A loop tyrosine stood out in the binding site on the target, a metazoan cullin neddylation domain-containing protein. Both chains of the starting antibody Fv converged on its ring and hydroxyl, with charged and hydrophobic residues from the target's helices around it.

Target sequence: GVKIQTVAAKGESEPERKETRNKVDEDRRHEIEAALVRIMKARKRMPHNLLVSDVTLQLKSRFLPSPVFIKKRIEGLIEREYLARTPEDRKIYIYLA

Starting Fv: VH: QVQLVESGGGLVKPGGSLRLSCAASGFTFSSYEMTWIRQAPGQGLEWVSYINKSGSTIYYADSVKGRFTISRDNAKNSLFLQMNSLRVEDTAVYYCARAGRRDAMDVWGQGTTVTVSS VL: DIQMTQSPSSLSASVGDRVTITCRASQSLVFGINWYQQKPGKAPKLLIYATDNLQSGVPSRFSGSGSGTDFTLTISSLQPEDFATYYCQQTLKIDSLTFGQGTRLEIK

A model of the two together, with the target as the first chain:
Amino acid sequence: GVKIQTVAAKGESEPERKETRNKVDEDRRHEIEAALVRIMKARKRMPHNLLVSDVTLQLKSRFLPSPVFIKKRIEGLIEREYLARTPEDRKIYIYLA
Amino acid sequence: QVQLVESGGGLVKPGGSLRLSCAASGFTFSSYEMTWIRQAPGQGLEWVSYINKSGSTIYYADSVKGRFTISRDNAKNSLFLQMNSLRVEDTAVYYCARAGRRDAMDVWGQGTTVTVSS
Amino acid sequence: DIQMTQSPSSLSASVGDRVTITCRASQSLVFGINWYQQKPGKAPKLLIYATDNLQSGVPSRFSGSGSGTDFTLTISSLQPEDFATYYCQQTLKIDSLTFGQGTRLEIK
Repeated sequence: GVKIQTVAAKGESEPERKETRNKVDEDRRHEIEAALVRIMKARKRMPHNLLVSDVTLQLKSRFLPSPVFIKKRIEGLIEREYLARTPEDRKIYIYLA
Repeated sequence: QVQLVESGGGLVKPGGSLRLSCAASGFTFSSYEMTWIRQAPGQGLEWVSYINKSGSTIYYADSVKGRFTISRDNAKNSLFLQMNSLRVEDTAVYYCARAGRRDAMDVWGQGTTVTVSS
Repeated sequence: DIQMTQSPSSLSASVGDRVTITCRASQSLVFGINWYQQKPGKAPKLLIYATDNLQSGVPSRFSGSGSGTDFTLTISSLQPEDFATYYCQQTLKIDSLTFGQGTRLEIK
């Protein structure tokens, strides 16, 4: 398919695959946040694990986001009041209109 | 009354330094993200820097990275911008602004003028 | 970075006119945009946040609309105090917040 921006430089061995993946995830912060808001705006209410799965599915053709980094982006969106946790279950998020 | 008041602007030669301050009053300062935004004479608005509520997340415009440092003191209701290695193109009015809902800048100070010239 | 291009760069209009200012983004803005008004010698003032939400204290003649890459600020019946420069702002990339170049609205 289409050339994906997340494709690592050809031919280079990556001595630390986790470190390279974390750099890619940091470079793609805005794409994860945009996907999160797109999904939550449509669904209004989602459990954490399903939200992580949906973000991963939306982005998999471009890069593979780590679940830890997705959680960090969710927490940032909660701080900025795009999302909130429900009072009855902290693993459920709601979209703030 | 919600208010932001900038100070510390002035005339400085290229390569010099200035420290801008922004005093907040009338709201819970520690509950808001803050920004610096500048406007060169006759030009539009240019975002400079962002700092979250605790000061743990900070972003800079590429044009100022490595030269400017944003900080906050929540106990003193104060925001700061340390500007080093100043250039002529940094000449502008500098505004501090509070980020409200949806990252909208809902409170602005009056601005403080920085002039960089030889 | 996301480029924000406003149209027109300036316009002249009469009191009572319906005025439309557009903002086009270089990529789709799921977060929407914010609109600001700035009068000469004054700090900017927030008018509209998240595309179409009127800020408290802003007259109802101001409205916003749009999605994707295209957004519009409308003043339904221009008043003398509305002659100003208007800026749009994207917030999708919080690490590179950008404003449009501005649209100057002048009295005809």

All structures and effects on binding described here were computed, and none was measured. Numbering is sequential along each chain. Each variant was compared with the baseline, the best design up to that point.

At the start, the tyrosine, target Y82, was contacted by heavy-chain R102 and D103 and by light-chain F31 and T91. Heavy-chain CDR-H2 met target E79, while light-chain CDR-L1 and CDR-L3 lay along the helical stretch from target R29 to R38.

## Variant 1

Heavy-chain R101->L + D103->I + light-chain T91->F made binding far less likely, by the model. R101 had hydrogen-bonded to the backbone of target A97. D103 had formed a salt bridge with target R80 and, like T91, a hydrogen bond to target Y82. Hydrophobic side chains cannot supply these bonds, which may explain why no reliable complex was predicted. The starting design remained the baseline.

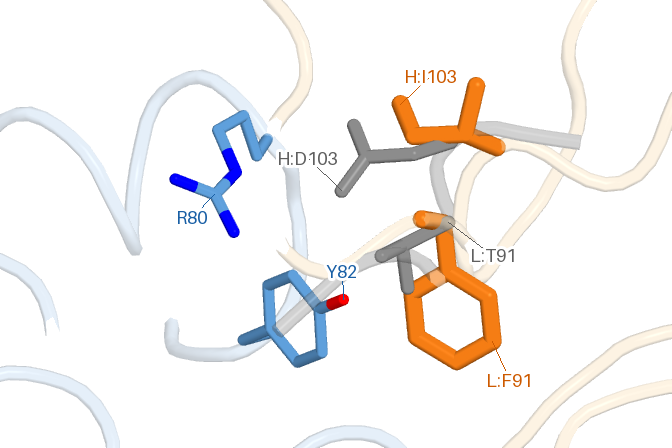
Light-chain T91->F + heavy-chain D103->I near target R80 and Y82, with old side chains in gray, new ones in orange and target residues in blue. These views use one predicted model apiece and draw its polar contacts as dashes; only those that persist from model to model count as bonds in the text.

## Variant 2

With heavy-chain Y50->F + light-chain F31->Y, the Fv was much less likely to bind in the model. Y50 had only grazed target R80, whereas F31 had packed against target E33, V37, L77 and Y82. An added hydroxyl may have fitted poorly in that partly hydrophobic patch, but the variant could not be placed with confidence and the edits were not separated. Neither was kept.

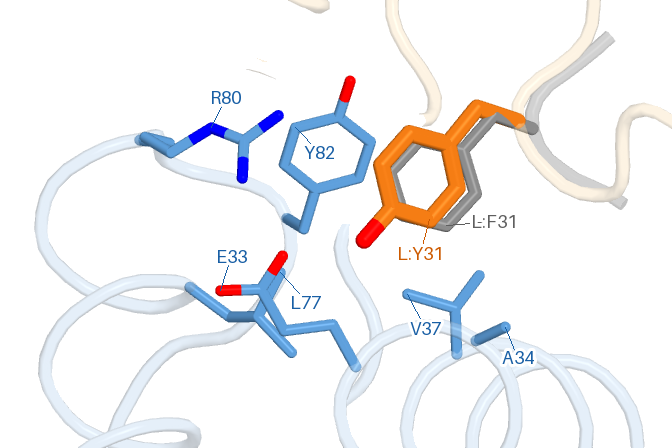
Light-chain F31->Y among target E33, V37, L77 and Y82.

## Variant 3

Light-chain K93->H raised the modelled likelihood of binding. The lysine in CDR-L3 had simply rested against target H30. Histidine preserved that packing and added a hydrogen bond to the same residue. Its compact ring, able to donate or accept a hydrogen bond, probably suited this partner better than a long, flexible cation. This variant became the baseline.

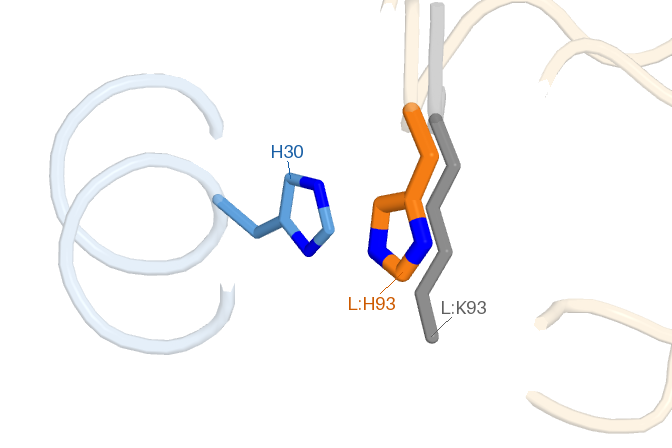
Light-chain K93->H beside target H30.

## Variant 4

Heavy-chain Y50->F + light-chain F31->Y, repeated on the new baseline, left the Fv far less likely to bind, by the model. Again no dependable pose emerged to show what became of the packing of F31 against target E33, V37, L77 and Y82. The histidine at light-chain position 93 did not rescue the pair, which was discarded.

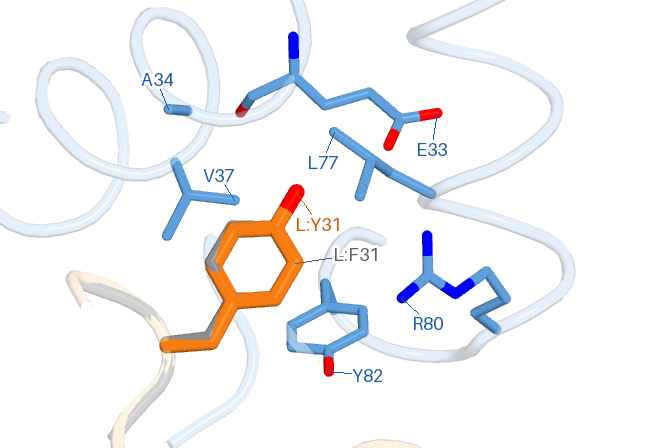
Light-chain F31->Y with target E33, V37, L77 and Y82.

## Variant 5

The model rated heavy-chain K53->R + D103->N + light-chain D95->E much less likely to bind. K53 had contacted target E79, D103 had paired with target R80, and D95 had paired with target R29 while hydrogen-bonding to target H30. Asparagine removed the charge facing R80, and glutamate lengthened an acid already near target E26. Either could have been costly, but the pose was too uncertain to tell. The baseline stood.

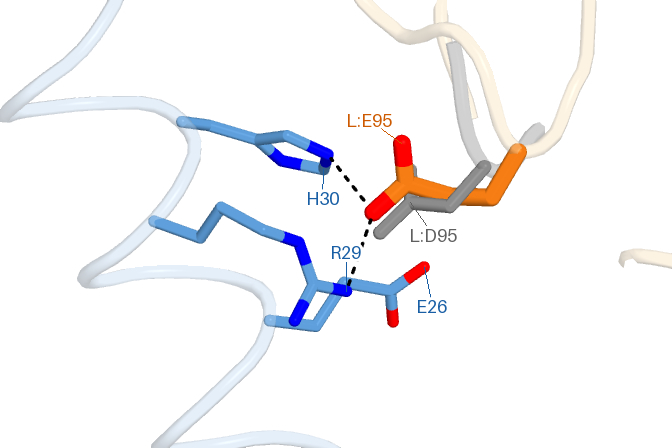
Light-chain D95->E near target E26, R29 and H30.

## Variant 6

Heavy-chain E33->I + light-chain I94->V was more likely to bind, by the model. E33 in CDR-H1 had placed a negative charge close to target E79. Isoleucine removed that repulsion and packed against target E79 and R80, while the smaller V94 retained contact with R80. Elsewhere, heavy-chain R101 gained packing on target E81, and the backbones of heavy-chain K53 and R102 bonded to target E79 and the R80 backbone, respectively. Relief of the charge clash was a plausible cause, although neither edit was tested alone. Both were carried forward.

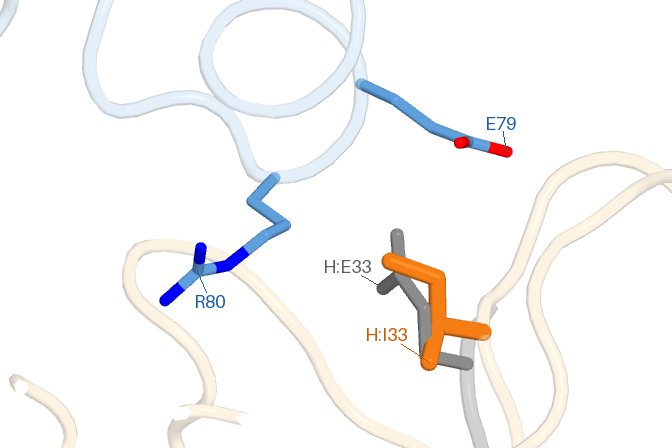
Heavy-chain E33->I beside target E79 and R80.

## Variant 7

Binding became less likely in the model after heavy-chain Y59->D + R102->K. Aspartate replaced the packing of Y59 on target R29 with a salt bridge. Lysine kept the hydrogen bonds of R102 but no longer packed on target Y95. Light-chain L92 lost contact with target A34, and light-chain V30 gained a backbone bond to target K41. The new polar contacts apparently did not repay the lost packing, and the edits were dropped.

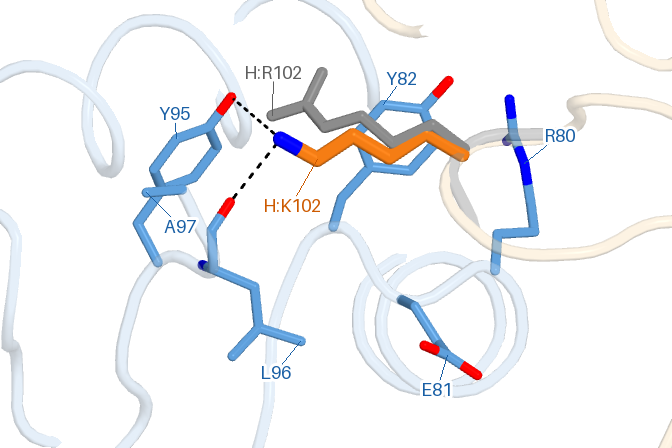
Heavy-chain R102->K near target R80, Y82, Y95 and L96.

## Variant 8

Heavy-chain R102->P + light-chain H93->F sharply lowered the predicted chance of binding. R102 had hydrogen-bonded to target R80, Y82, Y95 and L96. Proline, which has neither a backbone NH nor a polar side chain, only packed on target Y82 and A97. Phenylalanine likewise touched target H30 without bonding to it, and light-chain packing along that helix thinned. Both positions seemed to need more than shape alone. The baseline was retained.

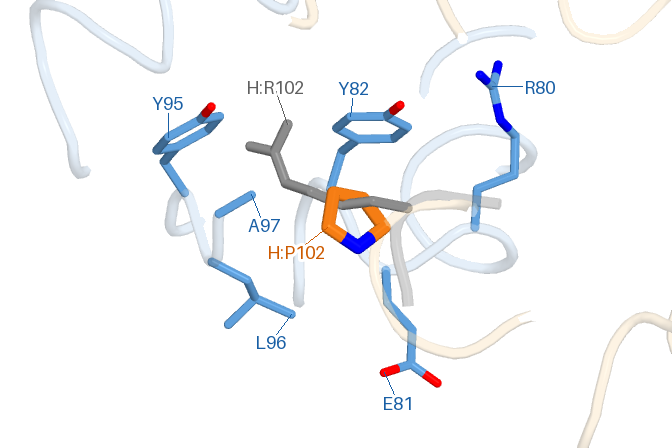
Heavy-chain R102->P near target Y82, Y95 and A97.

## Variant 9

A variant carrying heavy-chain D103->E + light-chain H93->K was far less likely to bind, by the model. Glutamate kept the salt bridge to target R80 and the hydrogen bond to target Y82, but stopped packing on Y82. The restored lysine traded the bond to target H30 for a salt bridge with target D27. Heavy-chain I33 and K53 lost their hold on target E79, with K53 turning to target E81. The longer acid may have shifted the interface, though the reversal of an earlier gain probably contributed too. Neither edit was adopted.

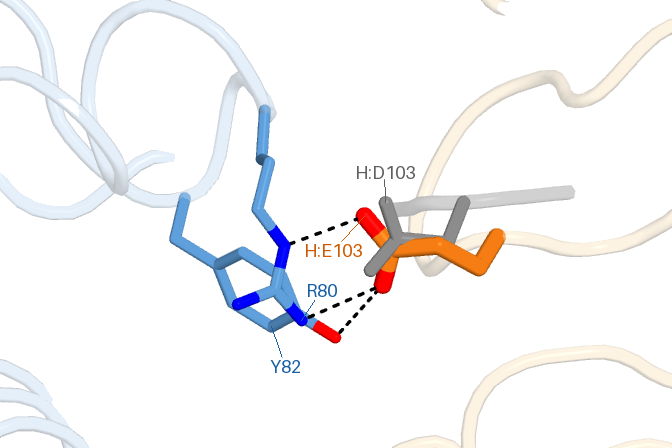
Heavy-chain D103->E beside target R80 and Y82.

## Variant 10

For heavy-chain N52->V + D103->H, the computed likelihood of binding fell steeply. N52 had hydrogen-bonded to target E79, which a valine side chain cannot do. Histidine was bulkier than D103 and lacked the negative charge that had matched target R80. No credible pose was obtained, so these explanations remained inferences, and the baseline did not change.

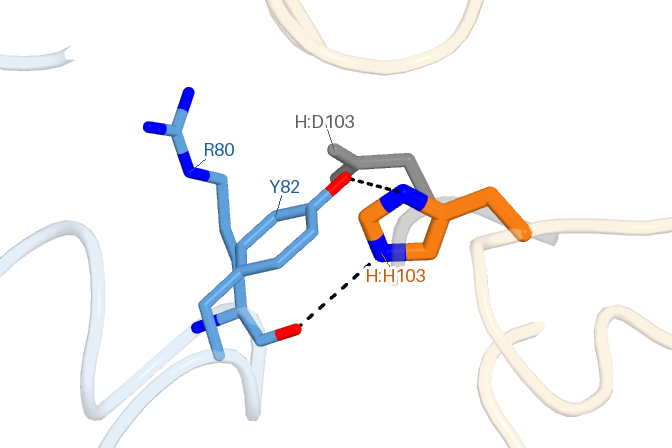
Heavy-chain D103->H beside target R80 and Y82.

## Variant 11

Heavy-chain Y59->G + light-chain N53->S proved much less likely to bind in the model. Y59 had packed on target R29 and N53 had brushed target A97, but neither replacement made a stable contact. Heavy-chain R102 also lost its backbone bonds to target R80 and Y82 and its packing on target Y95. Removing the ring from one edge may have loosened the wider interface. The variant was set aside.

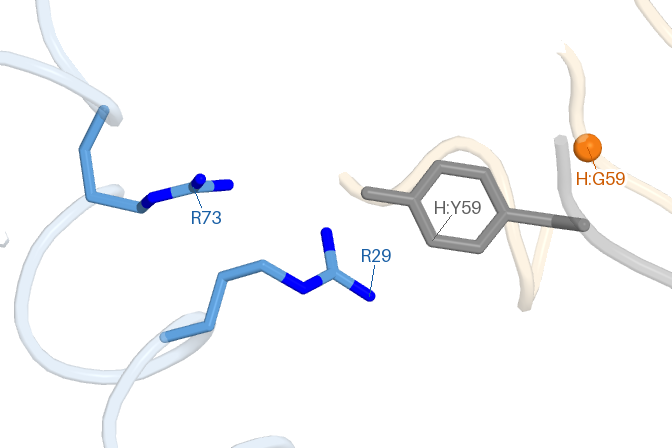
Heavy-chain Y59->G near target R29 and R73.

## Variant 12

Heavy-chain K53->R alone left the Fv about as likely to bind, by the model. Arginine kept the lysine's contacts with target E79 and added a salt bridge and a hydrogen bond to that residue's backbone. Meanwhile, heavy-chain R102 lost its packing on target Y95, perhaps offsetting the gain. The lysine stayed in the baseline.

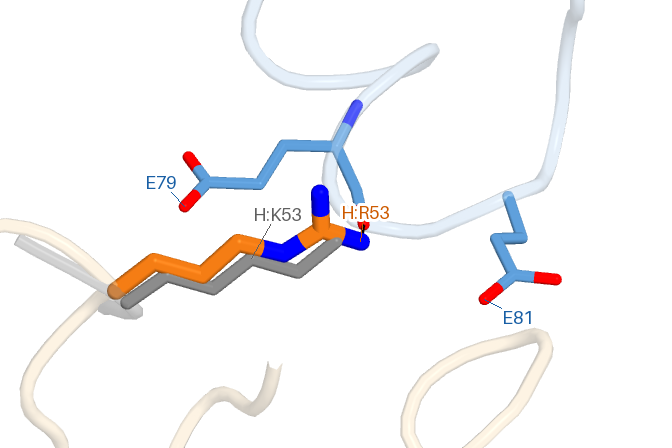
Heavy-chain K53->R near target E79 and E81.

## Variant 13

Light-chain T91->E reduced the modelled chance of binding. Threonine had hydrogen-bonded to target Y82 and, through its backbone, to target R80, whereas glutamate only packed on Y82. Light-chain F31 also slipped off target E33 and L77, and heavy-chain D62 came close to the like-charged target E26. The position appeared to suit a short hydroxyl side chain better than a long acid, and T91 was kept.

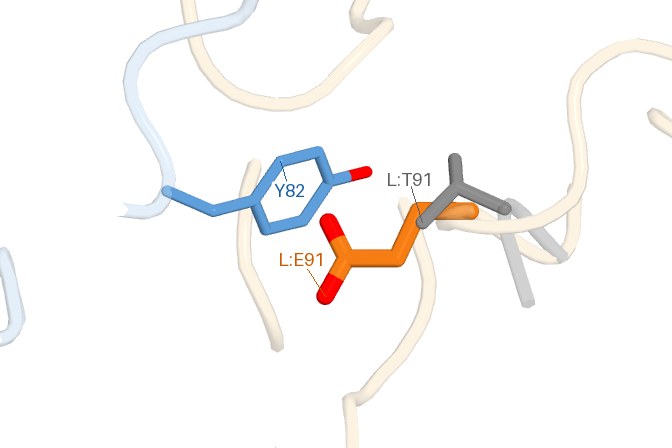
Light-chain T91->E beside target Y82.

## Variant 14

Heavy-chain K53->R + light-chain F31->M + L92->Q made the Fv more likely to bind, by the model. R53 formed salt bridges with target E79 and E81. Methionine retained the packing of F31 on target E33, V37 and Y82, though not on L77. Glutamine only skimmed target E33 and A34, where leucine had packed on A34. Heavy-chain R102 and light-chain V30 also shed some contacts, so the contacts did not fully explain the gain. Since K53->R alone had been neutral, the light-chain edits probably contributed, separately or in combination with it. All three entered the baseline.

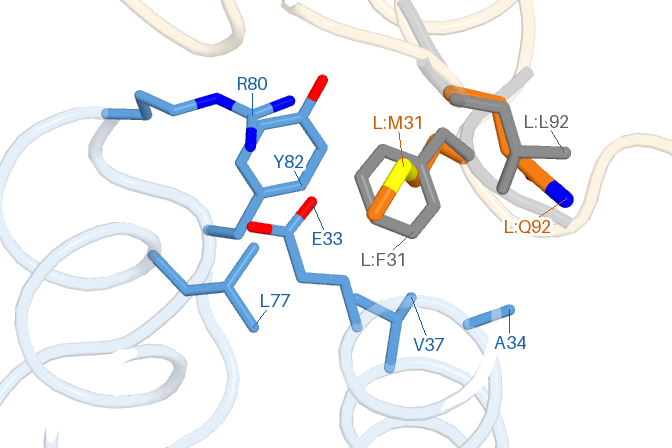
Light-chain F31->M + L92->Q near target E33, A34, V37 and Y82.

## Variant 15

With heavy-chain R102->K on its own, the predicted likelihood of binding was essentially unchanged. Lysine preserved the hydrogen bonds to target R80, Y95 and L96, and added packing on target E81 and a backbone bond to target Y82. Heavy-chain D103 lost its packing on Y82. This tolerance suggested that Y59->D had been the costlier edit in variant 7, although the baselines differed. Arginine was retained.

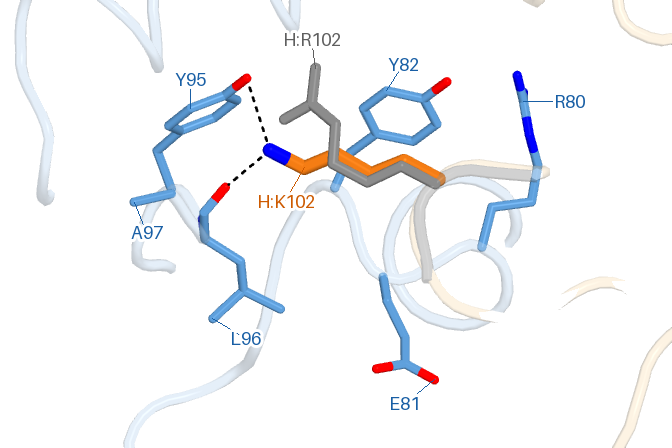
Heavy-chain R102->K among target R80, E81, Y82, Y95 and L96.

## Variant 16

Heavy-chain Y59->M + R101->Q + light-chain M31->K was far less likely to bind, according to the model. M59 failed to hold the contact with target R29, while Q101 still packed on target E81. K31 formed a salt bridge with target E33, but placed its charge beside the hydrophobic target V37 and close to target R80. Light-chain T91 lost its backbone bond to R80. Both the missing ring and the misplaced charge were plausible causes, and the edits were rejected.

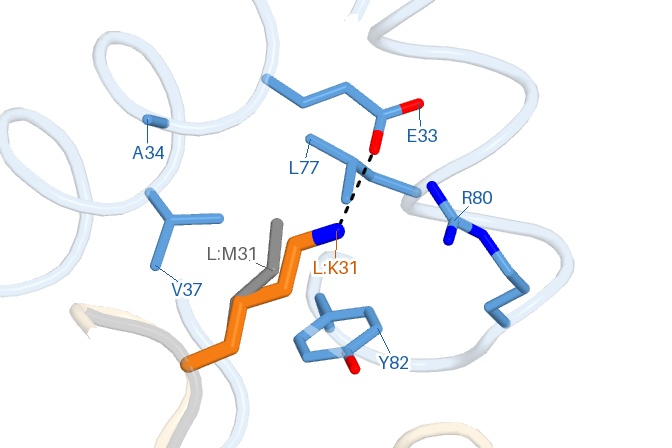
Light-chain M31->K near target E33, V37, R80 and Y82.

## Final design

Variant 14 was the best design overall and, by the model, far more likely to bind than the start, with a confidently predicted interface. It carried heavy-chain E33->I + K53->R and light-chain F31->M + L92->Q + K93->H + I94->V.

Final Fv: VH: QVQLVESGGGLVKPGGSLRLSCAASGFTFSSYIMTWIRQAPGQGLEWVSYINRSGSTIYYADSVKGRFTISRDNAKNSLFLQMNSLRVEDTAVYYCARAGRRDAMDVWGQGTTVTVSS VL: DIQMTQSPSSLSASVGDRVTITCRASQSLVMGINWYQQKPGKAPKLLIYATDNLQSGVPSRFSGSGSGTDFTLTISSLQPEDFATYYCQQTQHVDSLTFGQGTRLEIK

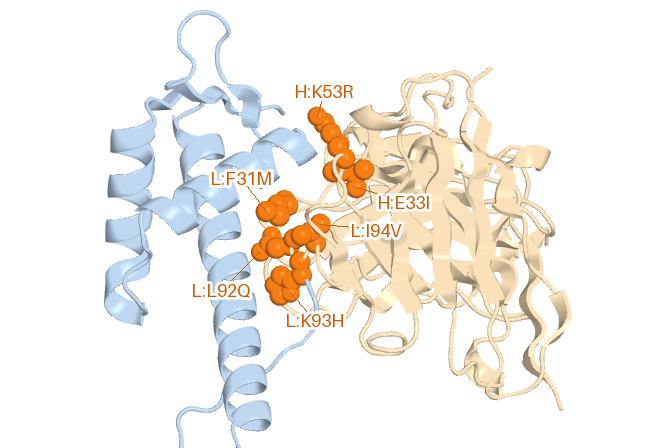
The final complex, with the target in pale blue, the Fv in pale orange and side chains that differ from the start as orange spheres.

## What the target asked of a binder

The predictions favored short polar side chains around target R80 and Y82: aspartate at heavy-chain 103 and threonine at light-chain 91. Every variant that replaced D103 fared far worse, though each carried other edits too. Heavy-chain 102 suited a long, basic hydrogen-bond donor, arginine or lysine, reaching target Y95 and L96. Around target E79, the preferred heavy-chain arrangement was a hydrophobic residue at 33, asparagine at 52 and a basic residue at 53.

Along the helix, the predictions favored histidine at light-chain 93 for target H30, with light-chain D95 and the ring of heavy-chain Y59 against target R29. Light-chain 31 suited a nonpolar side chain, methionine or phenylalanine, against target V37 and Y82.

They disfavored an acid at light-chain 91 and, on the evidence of combined edits, an acid at heavy-chain 33, proline at heavy-chain 102, tyrosine or lysine at light-chain 31, and loss of heavy-chain Y59. An added salt bridge was not enough to improve predicted binding when existing packing or hydrogen bonds were lost with it.